# Reading the interface between a minibinder and a DUF469 protein

A phenylalanine sits on one of the target's helices, its aromatic ring flanked by acidic side chains, with strands and loops completing the site nearby. The target is a DUF469 domain-containing protein from Alteromonadales, and its partner here is a 75-residue minibinder. Every structure and binding outcome below is computed, and none has been measured.

Target sequence: MSEQPTRNKRLQKKMYLGEWAILGFEFSFKLTEASDEQYELFFNSLEELVNTEELYISLDNNSESFEGSVTSAQRYGNATEEDRAAIEALLNKHSIVSEVKVGGLVDAFYEM

Starting binder sequence: SNWELRVEYDEAEDPNRPSRMTLYAYDEDGNRYVLRATEIPPRASKLQIRVARAQLAFQWPRLVDELAEALEAAQ

Predicted complex (target, then binder):
């Protein structure tokens, strides 16, 4: 089994490739019309997840349709399958949320 | 350092003017720093206001890191 060149490892780190690739995922959902209390419960839960799991979440919406992306708050940190599961569970927990889609882990620099 | 974060919503007195929403960071000595501010359009719905607050709150980890770097560079 041949050794991997040292030059390739340094280039991979600088270009966020291989073992230094940064993983993230995308998600989407819709919100139904809801009470102010229901909105607060949902967004408070999402904010708490972001804070406790050290995630960087970008969220956009057009009316009731939301699209978001998740990466780690750390420069070389990765989103994980546990993070995917946590987002999916949170979105499915709230009755005001529908049409939940959580994408797989992908390269955040080259695929998102 | 321990940062305390607060989002403040300053609703405009004139309903036809935009309001302001500001994310603040407080250090252990009580000094206040503005991390990010955004305008809220006139007559925004409660959902629009709540989404704006969440969007600011989502950014705090990177904004605090940037603030800490800026304070260190100013020494």
């Amino acid at each position: 089994m041949s050794e991997q060149p040292t030059r390739n490892k340094r280039l991979q780190k600088k270009m966020y490739l291989g073992e230094w690739a940064i993983l993230g995922f995308e998600f989407s959902f819709k919100l139904t019309e809801a009470s102010d209390e229901q909105y607060e419960l949902f967004f408070n839960s999402l904010e708490e997840l972001v804070n406790t799991e050290e995630l960087y979440i970008s969220l956009d919406n057009n009316s009731e349709s939301f699209e978001g992306s998740v990466t780690s708050a750390q420069r070389y940190g990765n989103a994980t399958e546990e993070d995917r599961a946590a987002i999916e569970a949170l979105l499915n927990k709230h009755s005001i949320v529908s049409e939940v889609k959580v994408g797989g882990l992908v390269d955040a620099f080259y695929e998102m | 350092s321990n940062w305390e974060l607060r989002v403040e919503y300053d609703e405009a007195e004139d309903p036809n003017r935009p309001s302001r929403m500001t994310l603040y960071a407080y250090d252990e000595d009580g000094n206040r720093y503005v991390l990010r501010a955004t305008e809220i359009p006139p007559r925004a719905s409660k959902l629009q206001i709540r989404v704006a607050r969440a969007q600011l709150a989502f950014q705090w980890p990177r904004l605090v890191d940037e603030l800490a770097e800026a304070l260190e560079a100013a020494q």

The phenylalanine is the target's F43, and the binder faces it with a helix of its own. Mutations always refer to the binder. Each candidate is made from the working design, meaning the best one so far, and is compared with it.

1. F58L changes a binder helix residue that lies against the target's L46, E47, V50, I57 and L59. Is this candidate a better binder than the start? Yes, it is predicted to be better, and it becomes the working design. Leucine keeps those neighbours and gains a backbone-to-backbone hydrogen bond with I57, although binder L47 loses touch with target F43. The smaller side chain probably lets the helix settle closer to this largely hydrophobic patch.

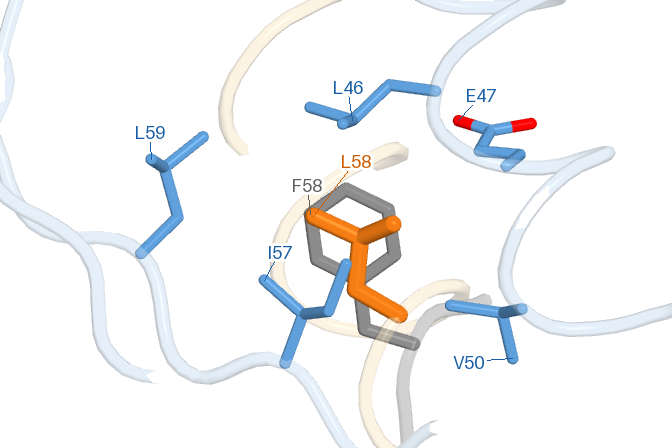
F58L is shown with the old side chain in gray, the new one in orange, and target L46, E47, V50, I57 and L59 in blue. Each close-up shows one of several predicted models, with close polar atoms joined by dashes; the description keeps to bonds found in a majority of the models.

2. T38K/I40V alters two residues on the binder's third strand, neither in steady contact with the target. Does the pair weaken binding? No, predicted binding is stronger, and both mutations are carried forward. Neither new residue engages the target, though binder L47 regains target F43. The contacts offer no direct explanation, and the credit cannot be assigned to either mutation.

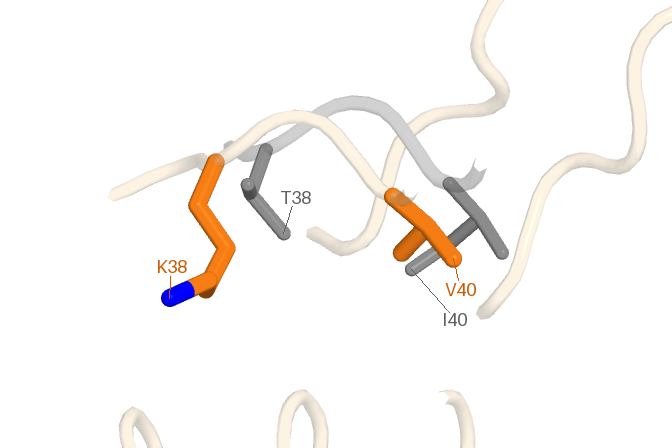
T38K/I40V is shown, with no target residue near enough to draw.

3. R50A replaces an arginine that rests on target E40 and F43, forms salt bridges with E40 and E47, and hydrogen-bonds to N44. Is this beneficial, detrimental or neutral? It is strongly detrimental in the prediction, so R50 stays. Alanine retains only F43, while binder K46 adds contact with target D36. The likely cost is the loss of a charged, hydrogen-bonding tip on an acidic helix.

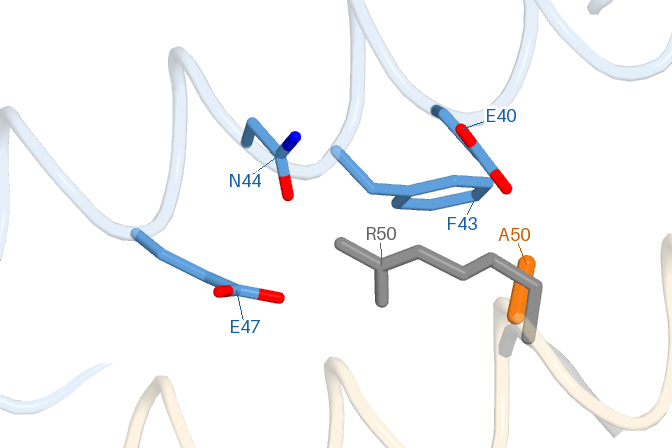
R50A is shown with target E40, F43, N44 and E47.

4. V51L lengthens a side chain that sits against the target's F43 and F66. How does this candidate fare? It is predicted to fare worse and is set aside. Leucine touches both rings and also target L59, but binder R50 trades its links to target N44 and E47 for D36 and Y39, and binder K46 loses its salt bridge. Extra bulk here seems to disturb the neighbouring polar network.

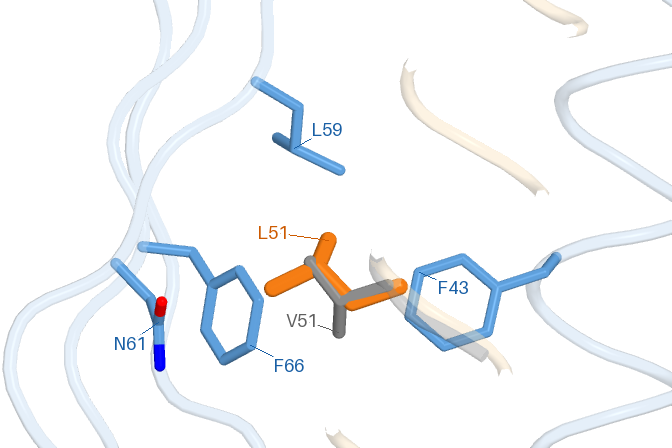
V51L is shown with target F43, L59, N61 and F66.

5. R50K puts another positive residue in place of the arginine that meets target E40, F43, N44 and E47. What would you expect it to do to binding? It probably weakens it, by the prediction, and the working design stands. Lysine lies along target D36, Y39, E40 and F43 without the salt bridges or hydrogen bond. Charge alone appears insufficient: arginine's broad guanidinium group can serve several partners at once.

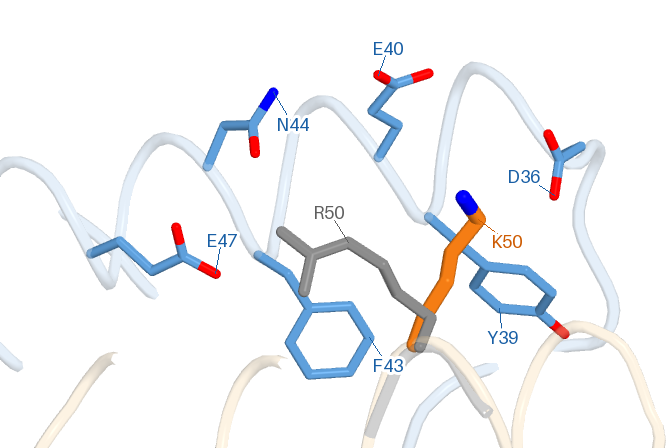
R50K is shown with target D36, Y39, E40, F43, N44 and E47.

6. W60M replaces a tryptophan that leans on target N51 and hydrogen-bonds to it. Would this disrupt binding? No, modelled binding looks undisturbed, and with no gain the working design keeps W60. Methionine makes no lasting target contact, and binder P61 parts from target A73. These contacts apparently contribute little.

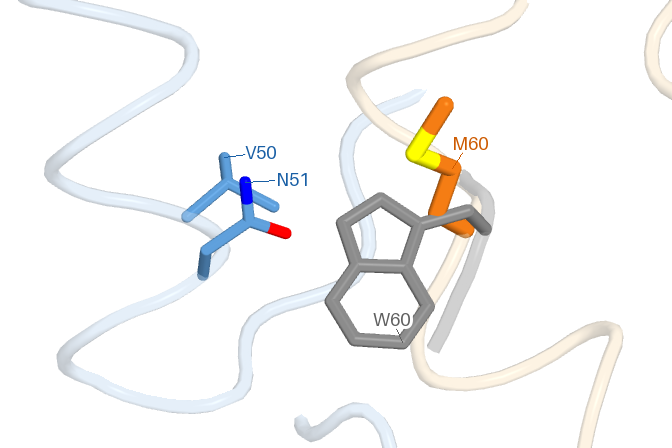
W60M is shown with target V50 and N51.

7. K46S/R62N changes two positive residues: K46 forms a salt bridge with target D36, while R62 rests on target Y56 and hydrogen-bonds to T71 and the S72 backbone. Is this a better binder than the working design? No, it is predicted to be far poorer and is dropped. Serine hydrogen-bonds to D36, and asparagine keeps only Y56. Binder R50 also exchanges target N44 and E47 for D36. Either shorter side chain, or both, could be responsible.

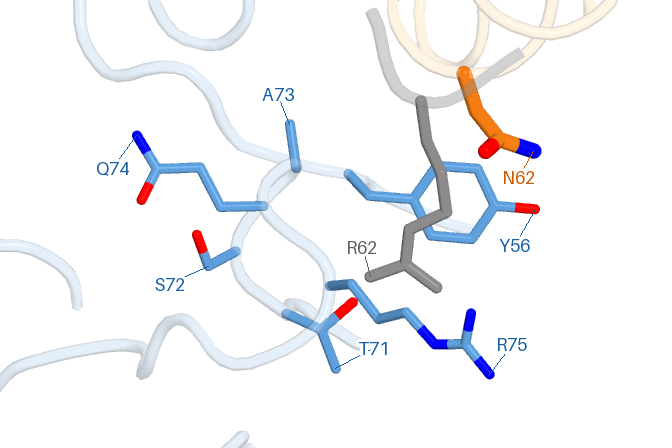
R62N is shown with target Y56, T71, S72, A73, Q74 and R75.

8. D65Y replaces an aspartate that just grazes target A73. Does it make the binder weaker? No, the prediction is for a stronger one, and Y65 joins the working design. Tyrosine hydrogen-bonds to target E54 and lies against A73 and Q74. Binder R36 and Q59 gain hydrogen bonds to target Y56 and S58, respectively, and binder R62 meets A73. Greater reach toward these loops may help, as may removing a negative charge near E54.

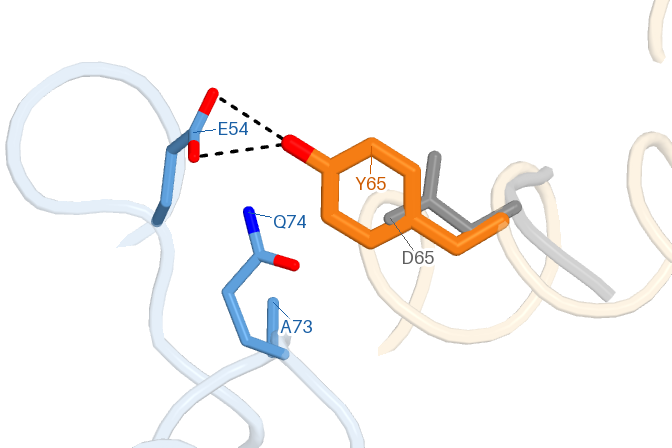
D65Y is shown with target E54, A73 and Q74.

9. Q55V/E69Q changes a glutamine that hydrogen-bonds to the backbone of target L59 and a glutamate that forms a salt bridge with target R75. Would you call it beneficial, detrimental or neutral? The computed effect is severely detrimental, and neither mutation is kept. Valine touches L59, but its side chain cannot hydrogen-bond, and Q69 has no steady partner. The hydrogen bonds from binder R36, Q59 and Y65 vanish too. Lost polar contacts are a plausible cause, though each mutation's share is unknown.

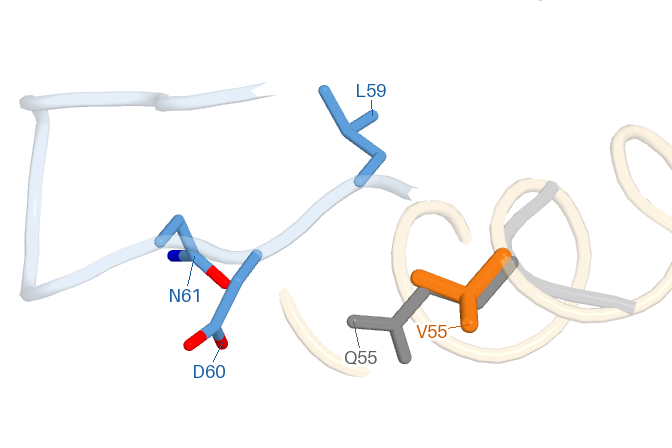
Q55V is shown with target L59, D60 and N61.

10. V51R puts arginine where valine meets target F43 and F66. How does it compare with the working design? It fares far worse in the prediction, so V51 remains. The binder cannot be placed reliably on the target, leaving no new contacts to read. A long, charged side chain is presumably hard to accommodate against these closely fitting rings.

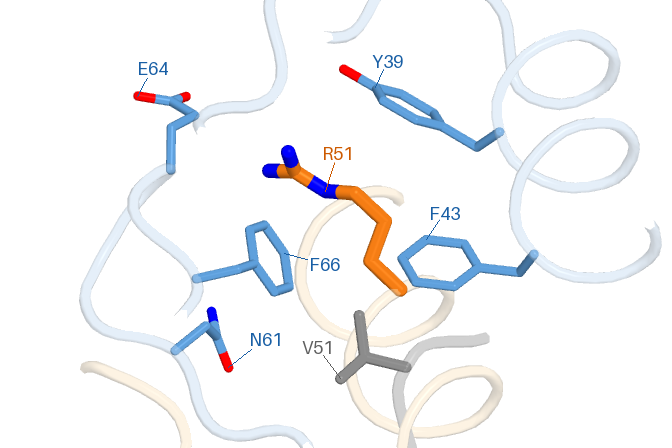
V51R is shown with target Y39, F43, N61, E64 and F66.

11. Y65K replaces the tyrosine that hydrogen-bonds to target E54 and contacts A73 and Q74. What, if anything, should happen to binding strength? Probably nothing: the predictions are about level, and Y65 stays. Lysine forms a salt bridge with E54 and still reaches A73 and Q74. This suggests that a long side chain with a polar tip suited to E54 is enough, with or without a ring.

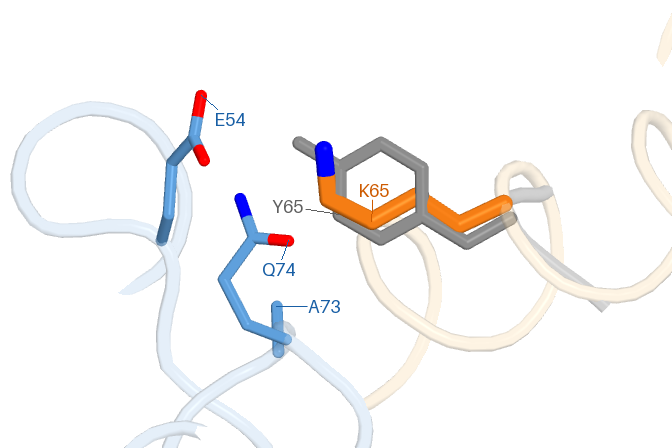
Y65K is shown with target E54, A73 and Q74.

12. L58R changes the leucine that sits among target L46, E47, V50, I57 and L59 and shares a backbone hydrogen bond with I57. Would it disrupt binding? Yes, predicted binding is badly disrupted, and L58 is retained. No trustworthy arrangement of the complex emerges. Despite the nearby E47, burying a charge among mostly hydrophobic residues is probably too costly.

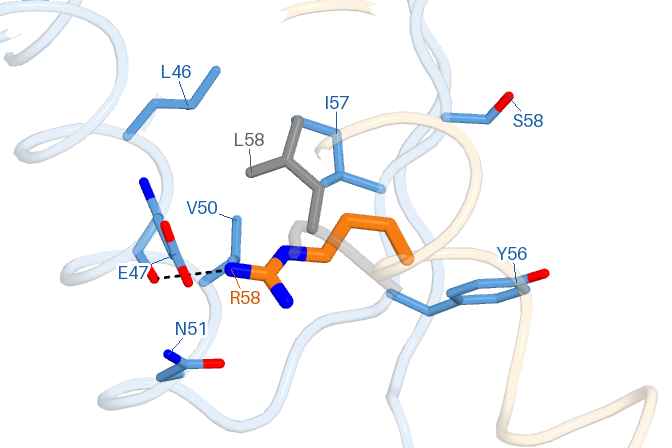
L58R is shown with target L46, E47, V50, N51, Y56, I57 and S58.

13. Q55N shortens by one carbon the amide side chain that hydrogen-bonds to the backbone of target L59. Is this the better binder? No, it is predicted to be poorer, and Q55 stays. Asparagine keeps the bond and also rests against L59, while binder Q59 gains a hydrogen bond to the backbone of target I57. These contacts do not explain the decline, though glutamine's length may allow a more comfortable spacing.

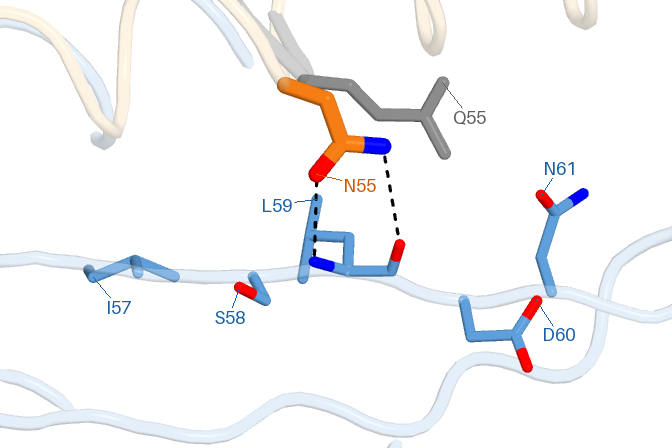
Q55N is shown with target I57, S58, L59, D60 and N61.

14. W60M returns in a design that now carries Y65, with the tryptophan still touching and hydrogen-bonding to target N51. Does it weaken binding in this setting? No, computed binding is essentially unchanged, and the working design stands. Methionine only brushes N51. Binder R62 and Y65 gain loop contacts, while R36 and L58 lose their hydrogen bonds and R50 loses some packing. These shifts may offset one another, and tryptophan again looks dispensable.

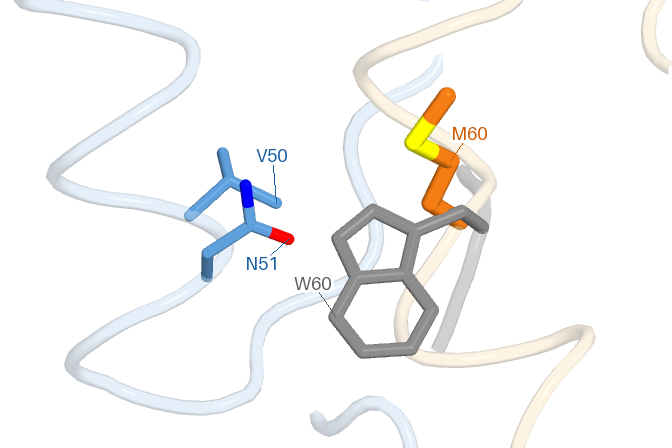
W60M is shown beside target V50 and N51.

15. V51Q places a neutral amide where valine contacts target F43 and F66. Is it beneficial, detrimental or neutral? It is predicted to be highly detrimental and is not kept. The modelling finds no dependable way to seat the binder. Taken with leucine and arginine, glutamine suggests that extra size is unwelcome here and that added polarity is worse, even without a charge.

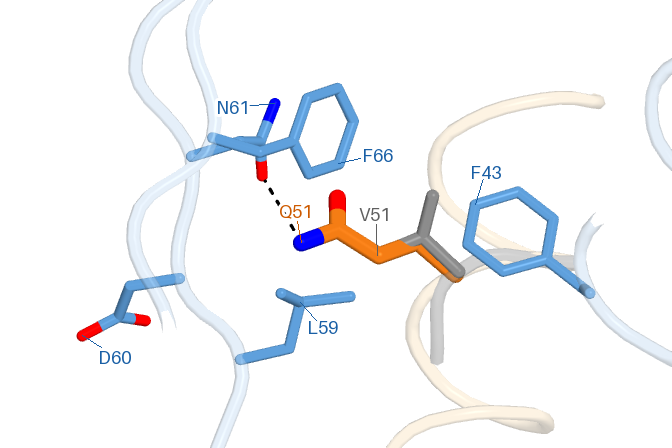
V51Q is shown with target F43, L59, D60, N61 and F66.

16. R36Y replaces an arginine on the binder's third strand that hydrogen-bonds to target Y56. How does this candidate fare? It fares much worse by prediction, so R36 stays. Tyrosine finds no steady partner, and binder Q59 and W60 lose their hydrogen bonds to target S58 and N51, although binder R62 and Y65 gain others in the loop. Arginine's reach to Y56 may help hold the binder in position.

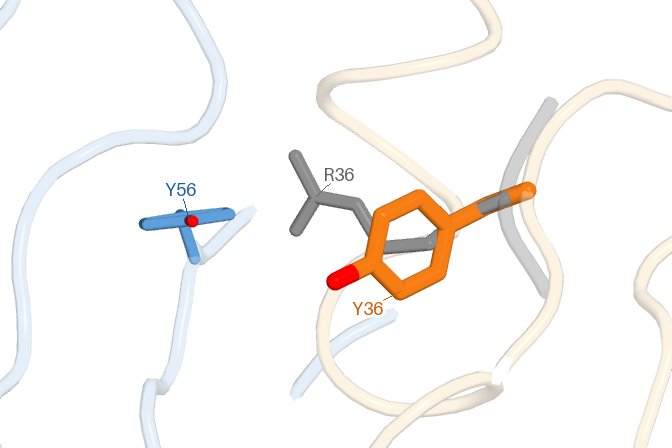
R36Y is shown with target Y56.

17. Q55E/R62P changes the glutamine bonded to the backbone of target L59 and the arginine that touches target Y56 and A73 and hydrogen-bonds to T71 and the S72 backbone. What would you expect for binding? The prediction is a large weakening, and the pair is discarded. Glutamate only skims target L59 and N61, proline keeps just Y56, and binder R36, Q59 and Y65 lose their hydrogen bonds. Glutamate lacks the amide's donor group and proline tends to distort helices, so either could contribute.

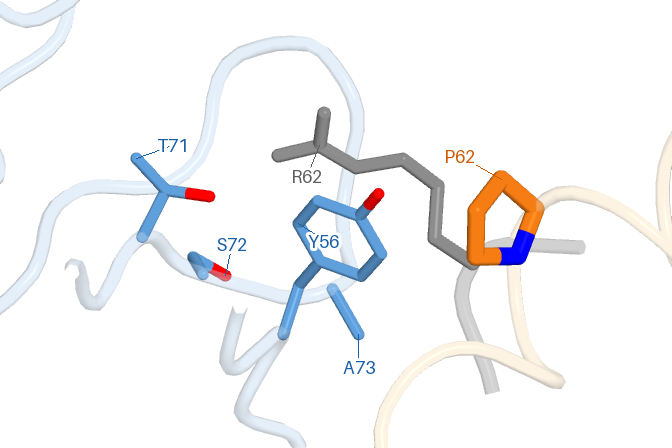
R62P is shown with target Y56, T71, S72 and A73.

The best design in the series is candidate 8, which carries T38K/I40V/F58L/D65Y. It is predicted to bind far better than the start, and its interface is modelled with confidence.

Final binder sequence: SNWELRVEYDEAEDPNRPSRMTLYAYDEDGNRYVLRAKEVPPRASKLQIRVARAQLALQWPRLVYELAEALEAAQ

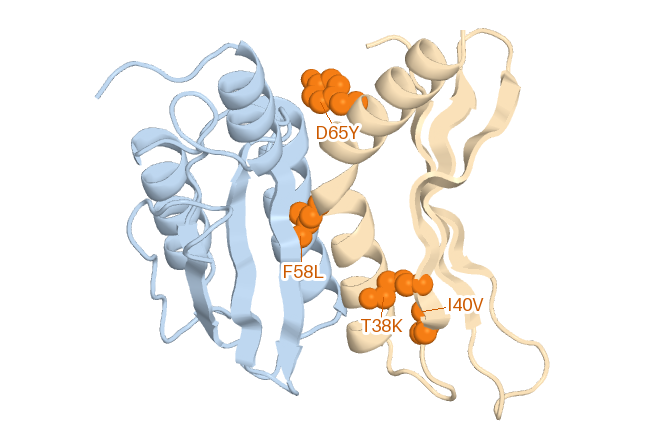
The whole final complex is shown with the target in pale blue, the binder in pale orange, and side chains that differ from the start as orange spheres.

The predictions favor a binder helix with compact hydrophobic residues at its centre: valine at 51 against target F43 and F66, and leucine at 58 among target L46, V50, I57 and L59. Larger hydrophobic residues score below these, and the polar or charged replacements tried fall far below.

Around that centre, they favor long polar side chains. Binder position 50 calls for arginine to meet target E40, N44 and E47, position 55 for glutamine to reach the L59 backbone, and strand position 36 for arginine to meet Y56. At binder position 65, tyrosine or lysine suits the loops around target E54, A73 and Q74, while position 60 accepts tryptophan or methionine. Binder K46, R62 and E69 are sensible to keep, as are K38 and V40, though their evidence comes only from paired mutations. For predicted binding, the changes to avoid are bulk or polarity at 51 and 58, shorter side chains at 50 and 55, tyrosine at 36, and aspartate at 65.